Antibody recognition of a KTSC domain-containing protein

The target is a KTSC domain-containing protein from Mesorhizobium.

Target sequence: MPVQKAAALEPERYTVYCADDRIEVSFWDIEQMKVRAGSNVCQFQSYTSYSNALNFAQKNFGGEGATCSC

Starting antibody Fv, numbered sequentially along each chain: VH: QVQLVESGGGVVQPGRSLRLSCAASGFTLSDYENHWVRQTPDRGLEWVAIILAKKDTPFYADSVKGRFTISRDNYKNTLYLQMNSLRAEDTAVYFCARLFVELLGEPDSDYWGQGTLVTVSS VL: DIQMTQSPSTLSASVGDRVTITCRASQSVGRYLAWYQQKPGKAPKLLIYKASNLATGVPSRFSGSGSGTEFTLTISGLQPDDFVTYYCLQDKDPFTFGQGTKVEIK

This is the structural model for those sequences.
Amino acid sequence: MPVQKAAALEPERYTVYCADDRIEVSFWDIEQMKVRAGSNVCQFQSYTSYSNALNFAQKNFGGEGATCSC
Amino acid sequence: QVQLVESGGGVVQPGRSLRLSCAASGFTLSDYENHWVRQTPDRGLEWVAIILAKKDTPFYADSVKGRFTISRDNYKNTLYLQMNSLRAEDTAVYFCARLFVELLGEPDSDYWGQGTLVTVSS
Amino acid sequence: DIQMTQSPSTLSASVGDRVTITCRASQSVGRYLAWYQQKPGKAPKLLIYKASNLATGVPSRFSGSGSGTEFTLTISGLQPDDFVTYYCLQDKDPFTFGQGTKVEIK
């Protein structure tokens, strides 16, 4: 589901990434994820709820910390 | 050489406002994340705010949300912290910093200013 | 915000000792945990990032480990300059420092 724009003052979304070969849920956008995790980052799906993002990660990839690749 | 110099600290009464400035030299401020961090002897270091590289997107610690605003003037290469509705607990030395996160092609380095003291008291 | 709790608050040791400082997060921060050293009157200095990566120019006696909610900084063979204060910092969501650990000469 596309995110129209990031919140200016509070996080409005949580995104599921593959970062540094591991599945990760974060409120950072992809450019900030690359700064934190290195350049090999790809994003999958964003949600307004942290629990929904975790659920997506669990159902589709085996959860946060599961191995992945871009 | 990278340098950060804070200014604008002082003594203010609770409920008042103060604006801190951080003049950057040796790098373009908008190419990096920039932070405000404060420190007291009894609470140690406390992260306050970040403004993202290239974007004006800010994030804040819960303790300052709604009261403080971080901003950047790219022409002046200067970072600001607007502090409104100040409380006694905001008393601290305030540092601006370019904190390391993993950056493409760069050595892992932090850069900090010298700090500027803000005292909030009656 | 994620709470970061360091232990111990103060640690007494001698030159040459091996010491361990622990940092615990109120929720998982993955590997997004850094360690900082701060000497009196100086700005903090980065030691470790992403839990276990040694920052450039930091002596190999410093090492970090952990993931999720529990992290350690180990100093193997304390030197005179190491008797200072150490902070952990989580940078997953968004940033929180621990309260600090002061390492003192016994």
């Amino acid at each position: 589901m596309p995110v129209q724009k990031a919140a200016a003052l509070e996080p409005e979304r949580y995104t599921v990434y593959c970062a540094d070969d591991r599945i990760e849920v974060s409120f950072w956008d992809i450019e900030q994820m690359k700064v934190r995790a290195g350049s090999n980052v790809c994003q999958f799906q964003s949600y307004t709820s942290y629990s929904n993002a975790l659920n997506f990660a669990q159902k589709n990839f085996g959860g946060e910390g599961a191995t992945c690749s871009c | 050489q990278v340098q950060l110099v804070e200014s604008g600290g002082g003594v203010v009464q609770p409920g008042r406002s103060l604006r801190l400035s951080c003049a950057a030299s040796g790098f373009t401020l908008s190419d990096y994340e920039n932070h405000w961090v404060r420190q007291t002897p009894d609470r140690g270091l406390e992260w306050v705010a970040i403004i993202l590289a290239k974007k004006d997107t800010p994030f804040y610690a819960d303790s300052v949300k709604g009261r403080f605003t971080i901003s950047r003037d790219n022409y002046k290469n200067t970072l600001y912290l607007q502090m409104n509705s100040l409380r006694a607990e905001d008393t601290a030395v305030y540092f601006c910093a370019r904190l390391f996160v993993e950056l493409l092609g760069e050595p892992d380095s932090d850069y900090w200013g010298q700090g500027t003291l803000v005292t909030v008291s009656s | 915000d994620i709470q970061m709790t360091q232990s111990p608050s103060t640690l007494s040791a001698s030159v040459g000792d091996r010491v361990t400082i622990t940092c615990r997060a109120s929720q998982s921060v993955g590997r997004y945990l850094a360690w900082y050293q701060q000497k009196p009157g100086k700005a903090p200095k980065l030691l470790i990032y992403k839990a276990s990566n040694l920052a450039t120019g930091v002596p190999s006696r410093f090492s970090g480990s952990g993931s999720g909610t529990e992290f350690t900084l180990t100093i193997s063979g304390l030197q005179p300059d190491d008797f200072v204060t150490y902070y952990c910092l989580q940078d997953k969501d968004p940033f929180t420092f621990g309260q600090g650990t002061k390492v003192e000469i016994k």

All structures and outcomes here are computed predictions, and none has been confirmed by experiment.

1. Against the starting design, the variant with heavy-chain Lys55→Arg and light-chain Arg31→Tyr and Asp93→Tyr loses on predicted affinity. Originally, Lys55 and Arg31 form salt bridges with target Asp29 and Asp20, respectively, and Asp93 rests against target Phe27. Tyrosine cannot replace the charge of Arg31, which may contribute, but the variant cannot be placed reliably on the target. The starting design stays.

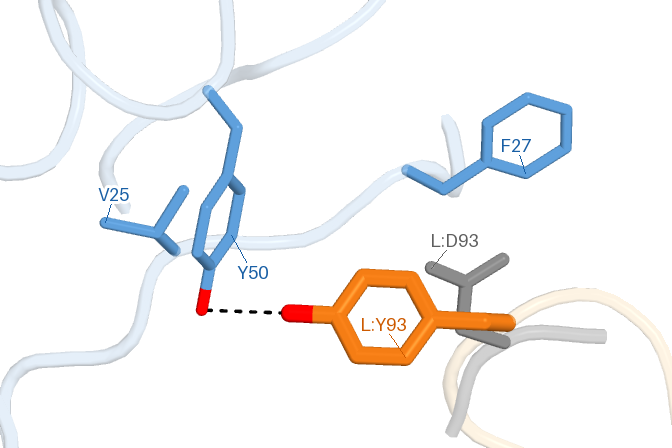
Light-chain Asp93→Tyr beside target Val25, Phe27 and Tyr50, with the old side chain gray, the new one orange and target residues blue. Each close-up shows one of several predicted models, with close polar atoms joined by dashes; the text counts only contacts that most of the models share.

2. The variant with heavy-chain Glu33→Asn and Glu102→Trp and light-chain Asp93→His is predicted to perform better than the starting design. Position 33 trades a salt bridge with target Arg36 for packing on target Trp28 and a hydrogen bond to target Gln32. Where Glu102 only grazes the surface, Trp102 lies against target Trp28 and Arg36, and position 93 moves from target Phe27 to Tyr14 and Tyr50. The antibody shifts, rearranging other heavy-chain contacts. Fuller use of the target's aromatic rings may explain the gain, though no single edit can be credited. All three are carried forward.

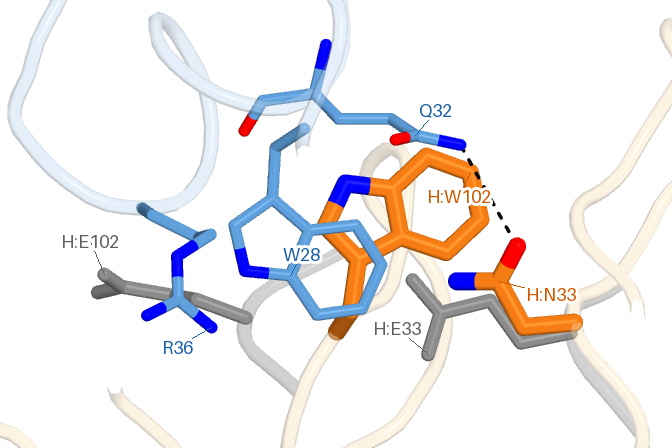
Heavy-chain Glu102→Trp and Glu33→Asn with target Trp28, Gln32 and Arg36, the old binder laid onto the new pose.

3. Consider heavy-chain Leu103→Gly with light-chain Phe95→Trp, a pair that worsens modelled binding relative to the best design so far. Position 103 only brushes target Val35 either way. Phe95, however, packs against target Phe27 and Trp28, whereas tryptophan keeps just a marginal contact with Trp28. The larger ring may fit this patch poorly, and glycine may also loosen its loop. Neither edit is kept.

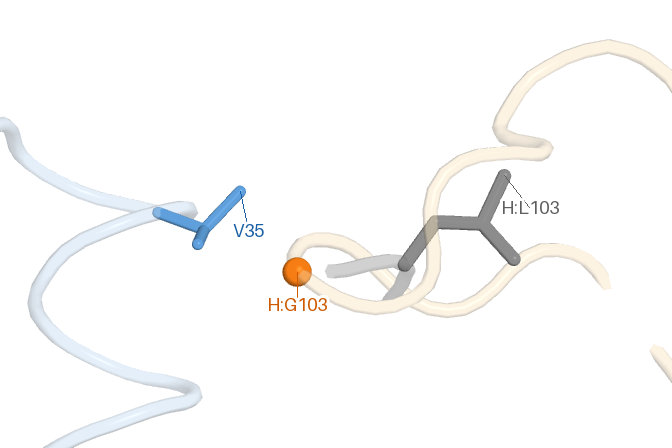
Heavy-chain Leu103→Gly beside target Val35.

4. For heavy-chain Phe59→Arg with light-chain Lys92→Ile, predicted binding moves sharply downward from the best design so far. Phe59 lies against target Glu12, Tyr14 and Phe27, while Lys92 hydrogen-bonds to the backbone of target Val25 and pairs with target Glu64. The variant has no dependable pose, but losing both an aromatic face and a charged hydrogen-bond donor is a plausible cause. Both edits are dropped.

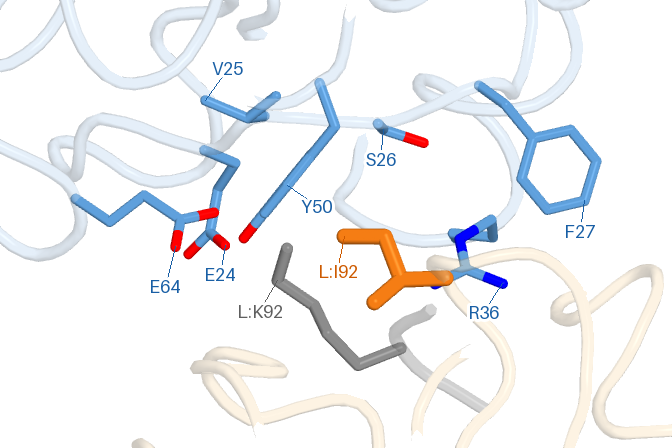
Light-chain Lys92→Ile among target residues including Val25, Arg36 and Glu64.

5. With heavy-chain Asn33→Tyr and light-chain Tyr32→Arg, the variant is expected to bind more loosely than the best design so far. As the pose shifts, position 33 leaves target Trp28 and Gln32 for Val35. Tyr32 hydrogen-bonds to target Glu24 and packs against both it and target Arg36. Arginine makes a salt bridge with Glu24 but brings its positive charge close to Arg36, so repulsion may offset the attraction. The edits are set aside.

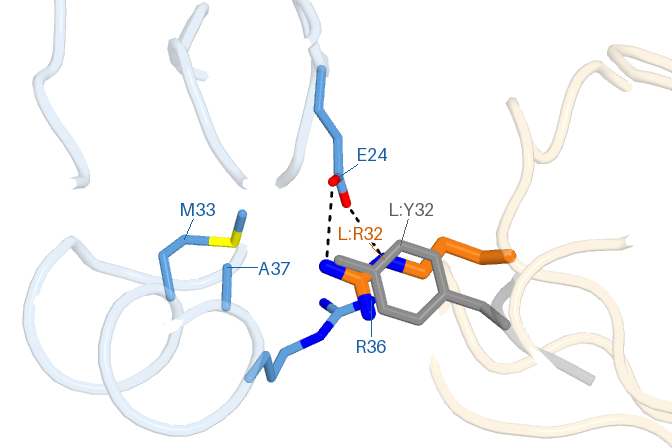
Light-chain Tyr32→Arg with target Glu24, Met33, Arg36 and Ala37.

6. With heavy-chain Gly105→Tyr and light-chain Tyr32→Lys, computed binding deteriorates greatly versus the best design so far. Gly105 scarcely reaches target Val35, and the new contacts are too uncertain to describe. Lysine removes the ring that lies against target Glu24 and Arg36, while a bulky residue at 105 could distort its loop. Either might be responsible, and neither is retained.

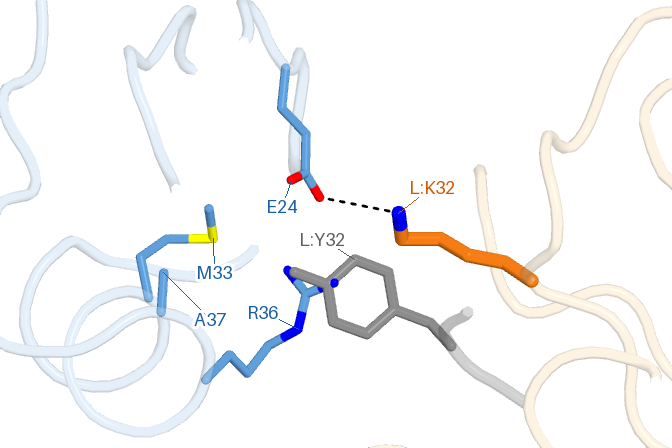
Light-chain Tyr32→Lys with target Glu24, Met33, Arg36 and Ala37.

7. Against the best design so far, the variant with heavy-chain Leu52→Ile and Phe59→Leu and light-chain Phe95→Glu loses heavily on predicted affinity. The original residues all meet target Phe27, and Leu52 and Phe95 also meet target Trp28. No trustworthy pose emerges, but reshaping this hydrophobic cluster while adding a carboxylate probably suits those rings poorly. The edits are discarded.

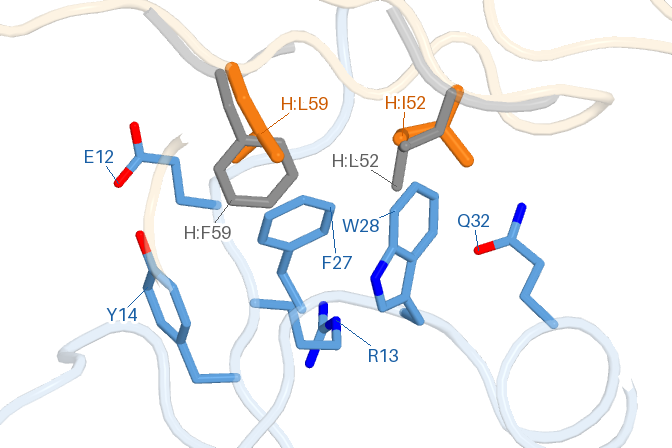
Heavy-chain Phe59→Leu and Leu52→Ile near target Tyr14, Phe27 and Trp28, the variant laid onto the earlier design's pose.

8. The variant with heavy-chain Ala53→Lys and Phe100→Val is predicted to perform better than the best design so far. Position 53 only skims target Gln32 before and after, and position 100 has no persistent target contact. Elsewhere, heavy-chain Lys55 and Lys65 lose their salt bridges to target Asp29 and Glu12, and heavy-chain Trp102 stops packing against target Arg36. The contacts do not explain the gain. Both edits are carried forward.

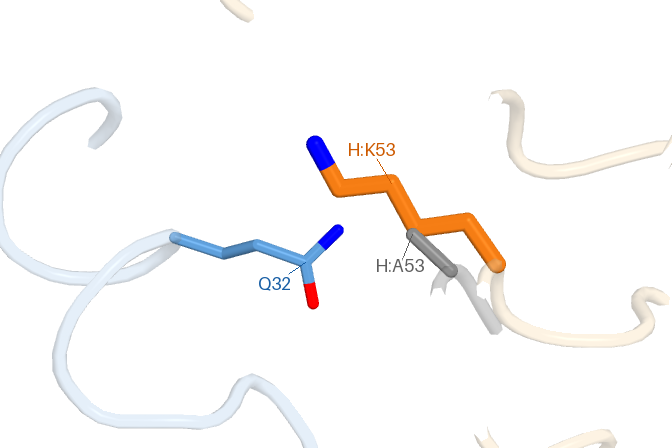
Heavy-chain Ala53→Lys beside target Gln32.

9. Consider heavy-chain Leu52→Ile and Pro58→Gly with light-chain Tyr32→Phe, which together leave modelled binding far below the best design so far. Leu52 sits against target Phe27 and Trp28, Pro58 has no stable contact, and Tyr32 hydrogen-bonds to target Glu24. The variant's placement is uncertain, so altered branching, a freer backbone and the missing hydroxyl all remain possible causes. None of the edits is kept.

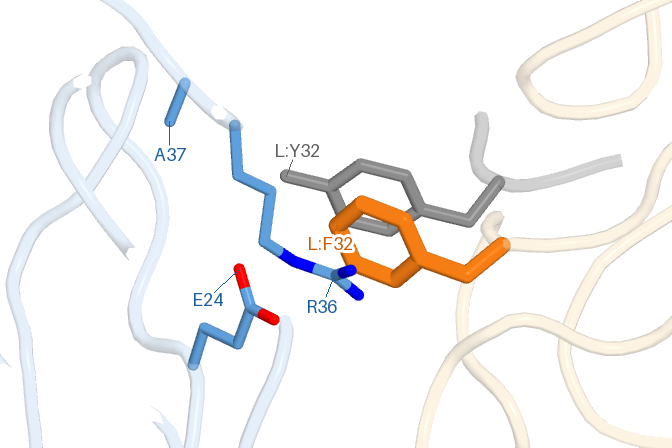
Light-chain Tyr32→Phe with target Glu24, Arg36 and Ala37.

10. For heavy-chain Lys55→Arg alone, predicted binding stays about level with the best design so far. Lysine here has no lasting contact, and arginine only brushes target Phe27, Asp29 and Gln32. This peripheral position seems to accept either positive side chain. Lysine stays.

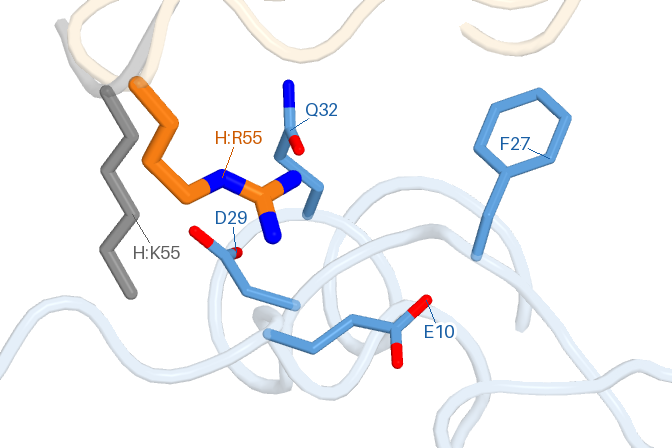
Heavy-chain Lys55→Arg with target Glu10, Phe27, Asp29 and Gln32.

11. With heavy-chain Asn33→Leu and light-chain Asp91→Trp and Phe95→Ile, the variant is expected to bind far more loosely than the best design so far. Beforehand, Asn33 hydrogen-bonds to target Gln32, Asp91 has a backbone hydrogen bond with target Arg36, and Phe95 lies against target Phe27 and Trp28. The new arrangement is unresolved. Lost polar groups, added bulk near Arg36 or the missing phenyl ring could each matter. The edits are dropped.

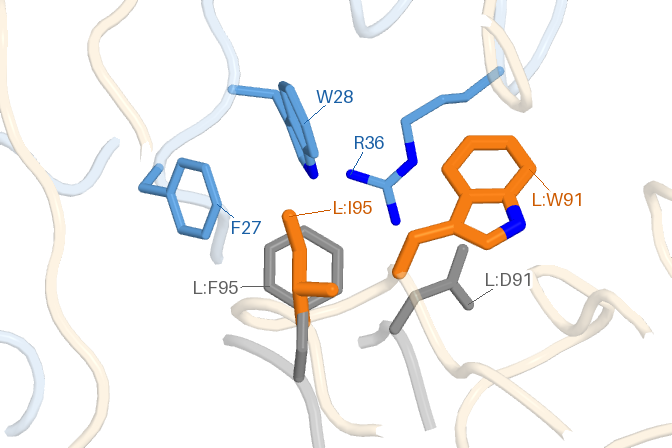
Light-chain Asp91→Trp and Phe95→Ile with target Phe27, Trp28 and Arg36.

12. With light-chain Gly30→Tyr, computed binding improves over the best design so far. Glycine makes no consistent contact, whereas tyrosine, in a shifted pose, packs against target Arg22 and Gly65 and hydrogen-bonds to the Gly65 backbone. The gain belongs to this edit alone, probably because a ring with a polar tip reaches surface that glycine cannot. It is carried forward.

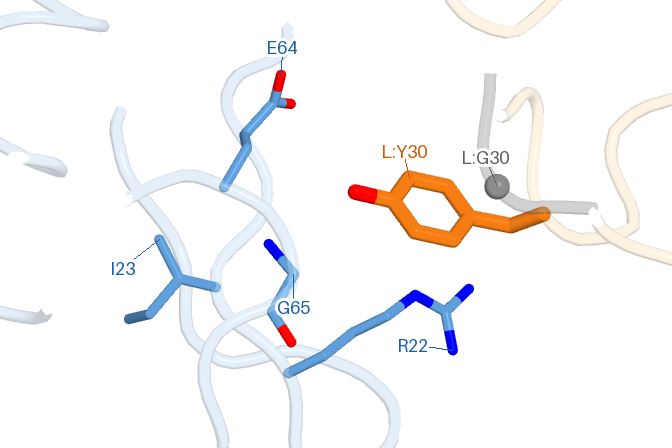
Light-chain Gly30→Tyr with target Arg22, Ile23, Glu64 and Gly65.

13. Against the best design so far, the light-chain Pro94→Trp variant loses by a wide margin on predicted affinity. Proline only grazes target Phe27, and tryptophan packs against both Phe27 and Tyr14. Yet light-chain His93 loses its packing with target Tyr14, as does light-chain Tyr30 with target Gly65. Proline may hold the loop in a useful shape, or tryptophan may displace better contacts than it adds. Proline stays.

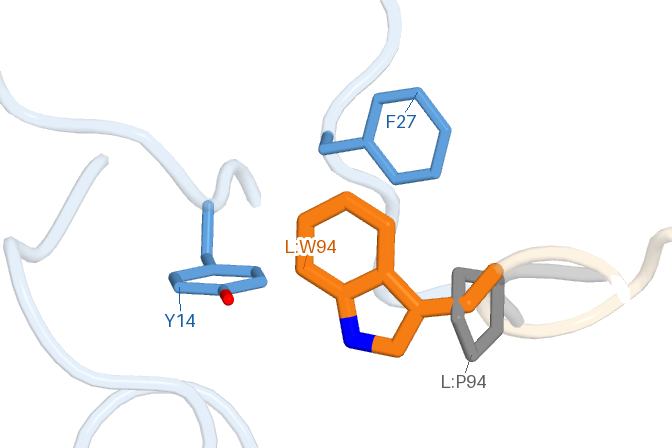
Light-chain Pro94→Trp with target Tyr14 and Phe27.

14. The variant with heavy-chain Phe59→Tyr and Leu103→Arg and light-chain Tyr32→Arg is predicted to perform far worse than the best design so far. Position 59 still meets target Tyr14 and Phe27 and adds a hydrogen bond to the target Arg13 backbone, while position 103 remains marginal. Arg32 forms salt bridges with target Asp20 and Glu24 but again sits near target Arg36. The pose shifts, and contacts are lost from heavy-chain Thr57 and Pro58 to target Arg13, and from light-chain Tyr30 to target Arg22. Repulsion and displacement may outweigh the new bonds. The edits are discarded.

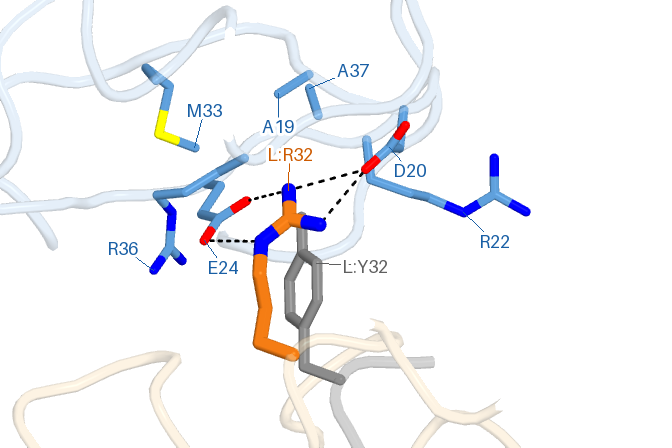
Light-chain Tyr32→Arg among target residues including Asp20, Arg22, Glu24 and Arg36.

15. Consider heavy-chain Leu103→Phe with light-chain Tyr32→Phe, a pair that greatly weakens modelled binding relative to the best design so far. Position 103 still only skims the target. Phe32 keeps the packing against target Glu24 and Arg36 but lacks the hydrogen bond to Glu24. In the shifted pose, light-chain Tyr30 loses its packing with target Arg22 and its hydrogen bond to target Gly65. The Tyr32 hydroxyl may anchor this loop, although its effect is not isolated. Neither edit is kept.

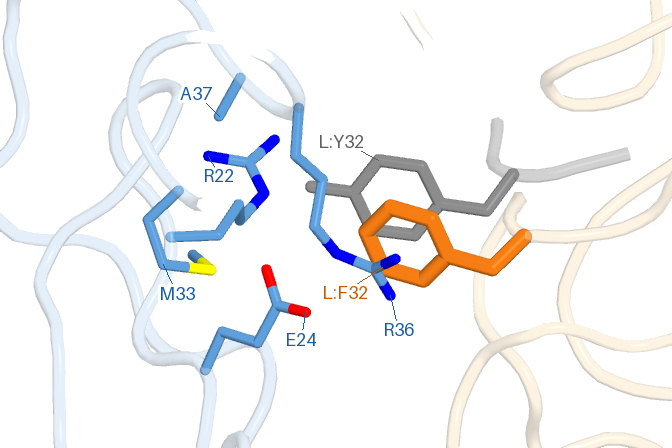
Light-chain Tyr32→Phe among target residues including Arg22, Glu24 and Arg36.

The best design overall is variant 12, which carries heavy-chain Glu33→Asn, Ala53→Lys, Phe100→Val and Glu102→Trp with light-chain Gly30→Tyr and Asp93→His. It is predicted to bind far better than the starting design, with moderate confidence in the modelled interface.

Final sequence: VH: QVQLVESGGGVVQPGRSLRLSCAASGFTLSDYNNHWVRQTPDRGLEWVAIILKKKDTPFYADSVKGRFTISRDNYKNTLYLQMNSLRAEDTAVYFCARLVVWLLGEPDSDYWGQGTLVTVSS VL: DIQMTQSPSTLSASVGDRVTITCRASQSVYRYLAWYQQKPGKAPKLLIYKASNLATGVPSRFSGSGSGTEFTLTISGLQPDDFVTYYCLQDKHPFTFGQGTKVEIK

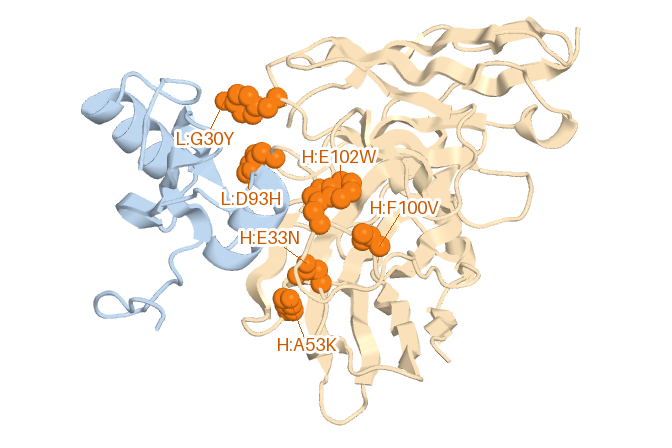
The whole final complex, with the target pale blue, the binder pale orange and side chains that differ from the start as orange spheres.

The predictions favor hydrophobic and aromatic side chains against target Tyr14, Phe27, Trp28 and Tyr50, supplied by heavy-chain Leu52 and Phe59 and light-chain His93 and Phe95, with a compact heavy-chain Asn33 alongside. Heavy-chain Thr57 and Pro58 hold target Arg13. In the light chain, they favor Tyr30 against target Arg22 and Gly65, Tyr32 across target Glu24 and Arg36, an acidic Asp91 for target Arg36, and a basic Lys92 for target Glu64, with Lys50 bonding to the target backbone. Only Tyr30 is an individually demonstrated gain in the predictions, since the other retained edits arrive in groups.

The predictions disfavor tryptophan in place of light-chain Pro94. On the evidence of combined edits, they also disfavor a positive charge or a missing hydroxyl at light-chain position 32, and replacement of heavy-chain Phe59 or light-chain Phe95. Added contacts appear most useful when they extend the interface while leaving its existing packing and hydrogen bonds in place.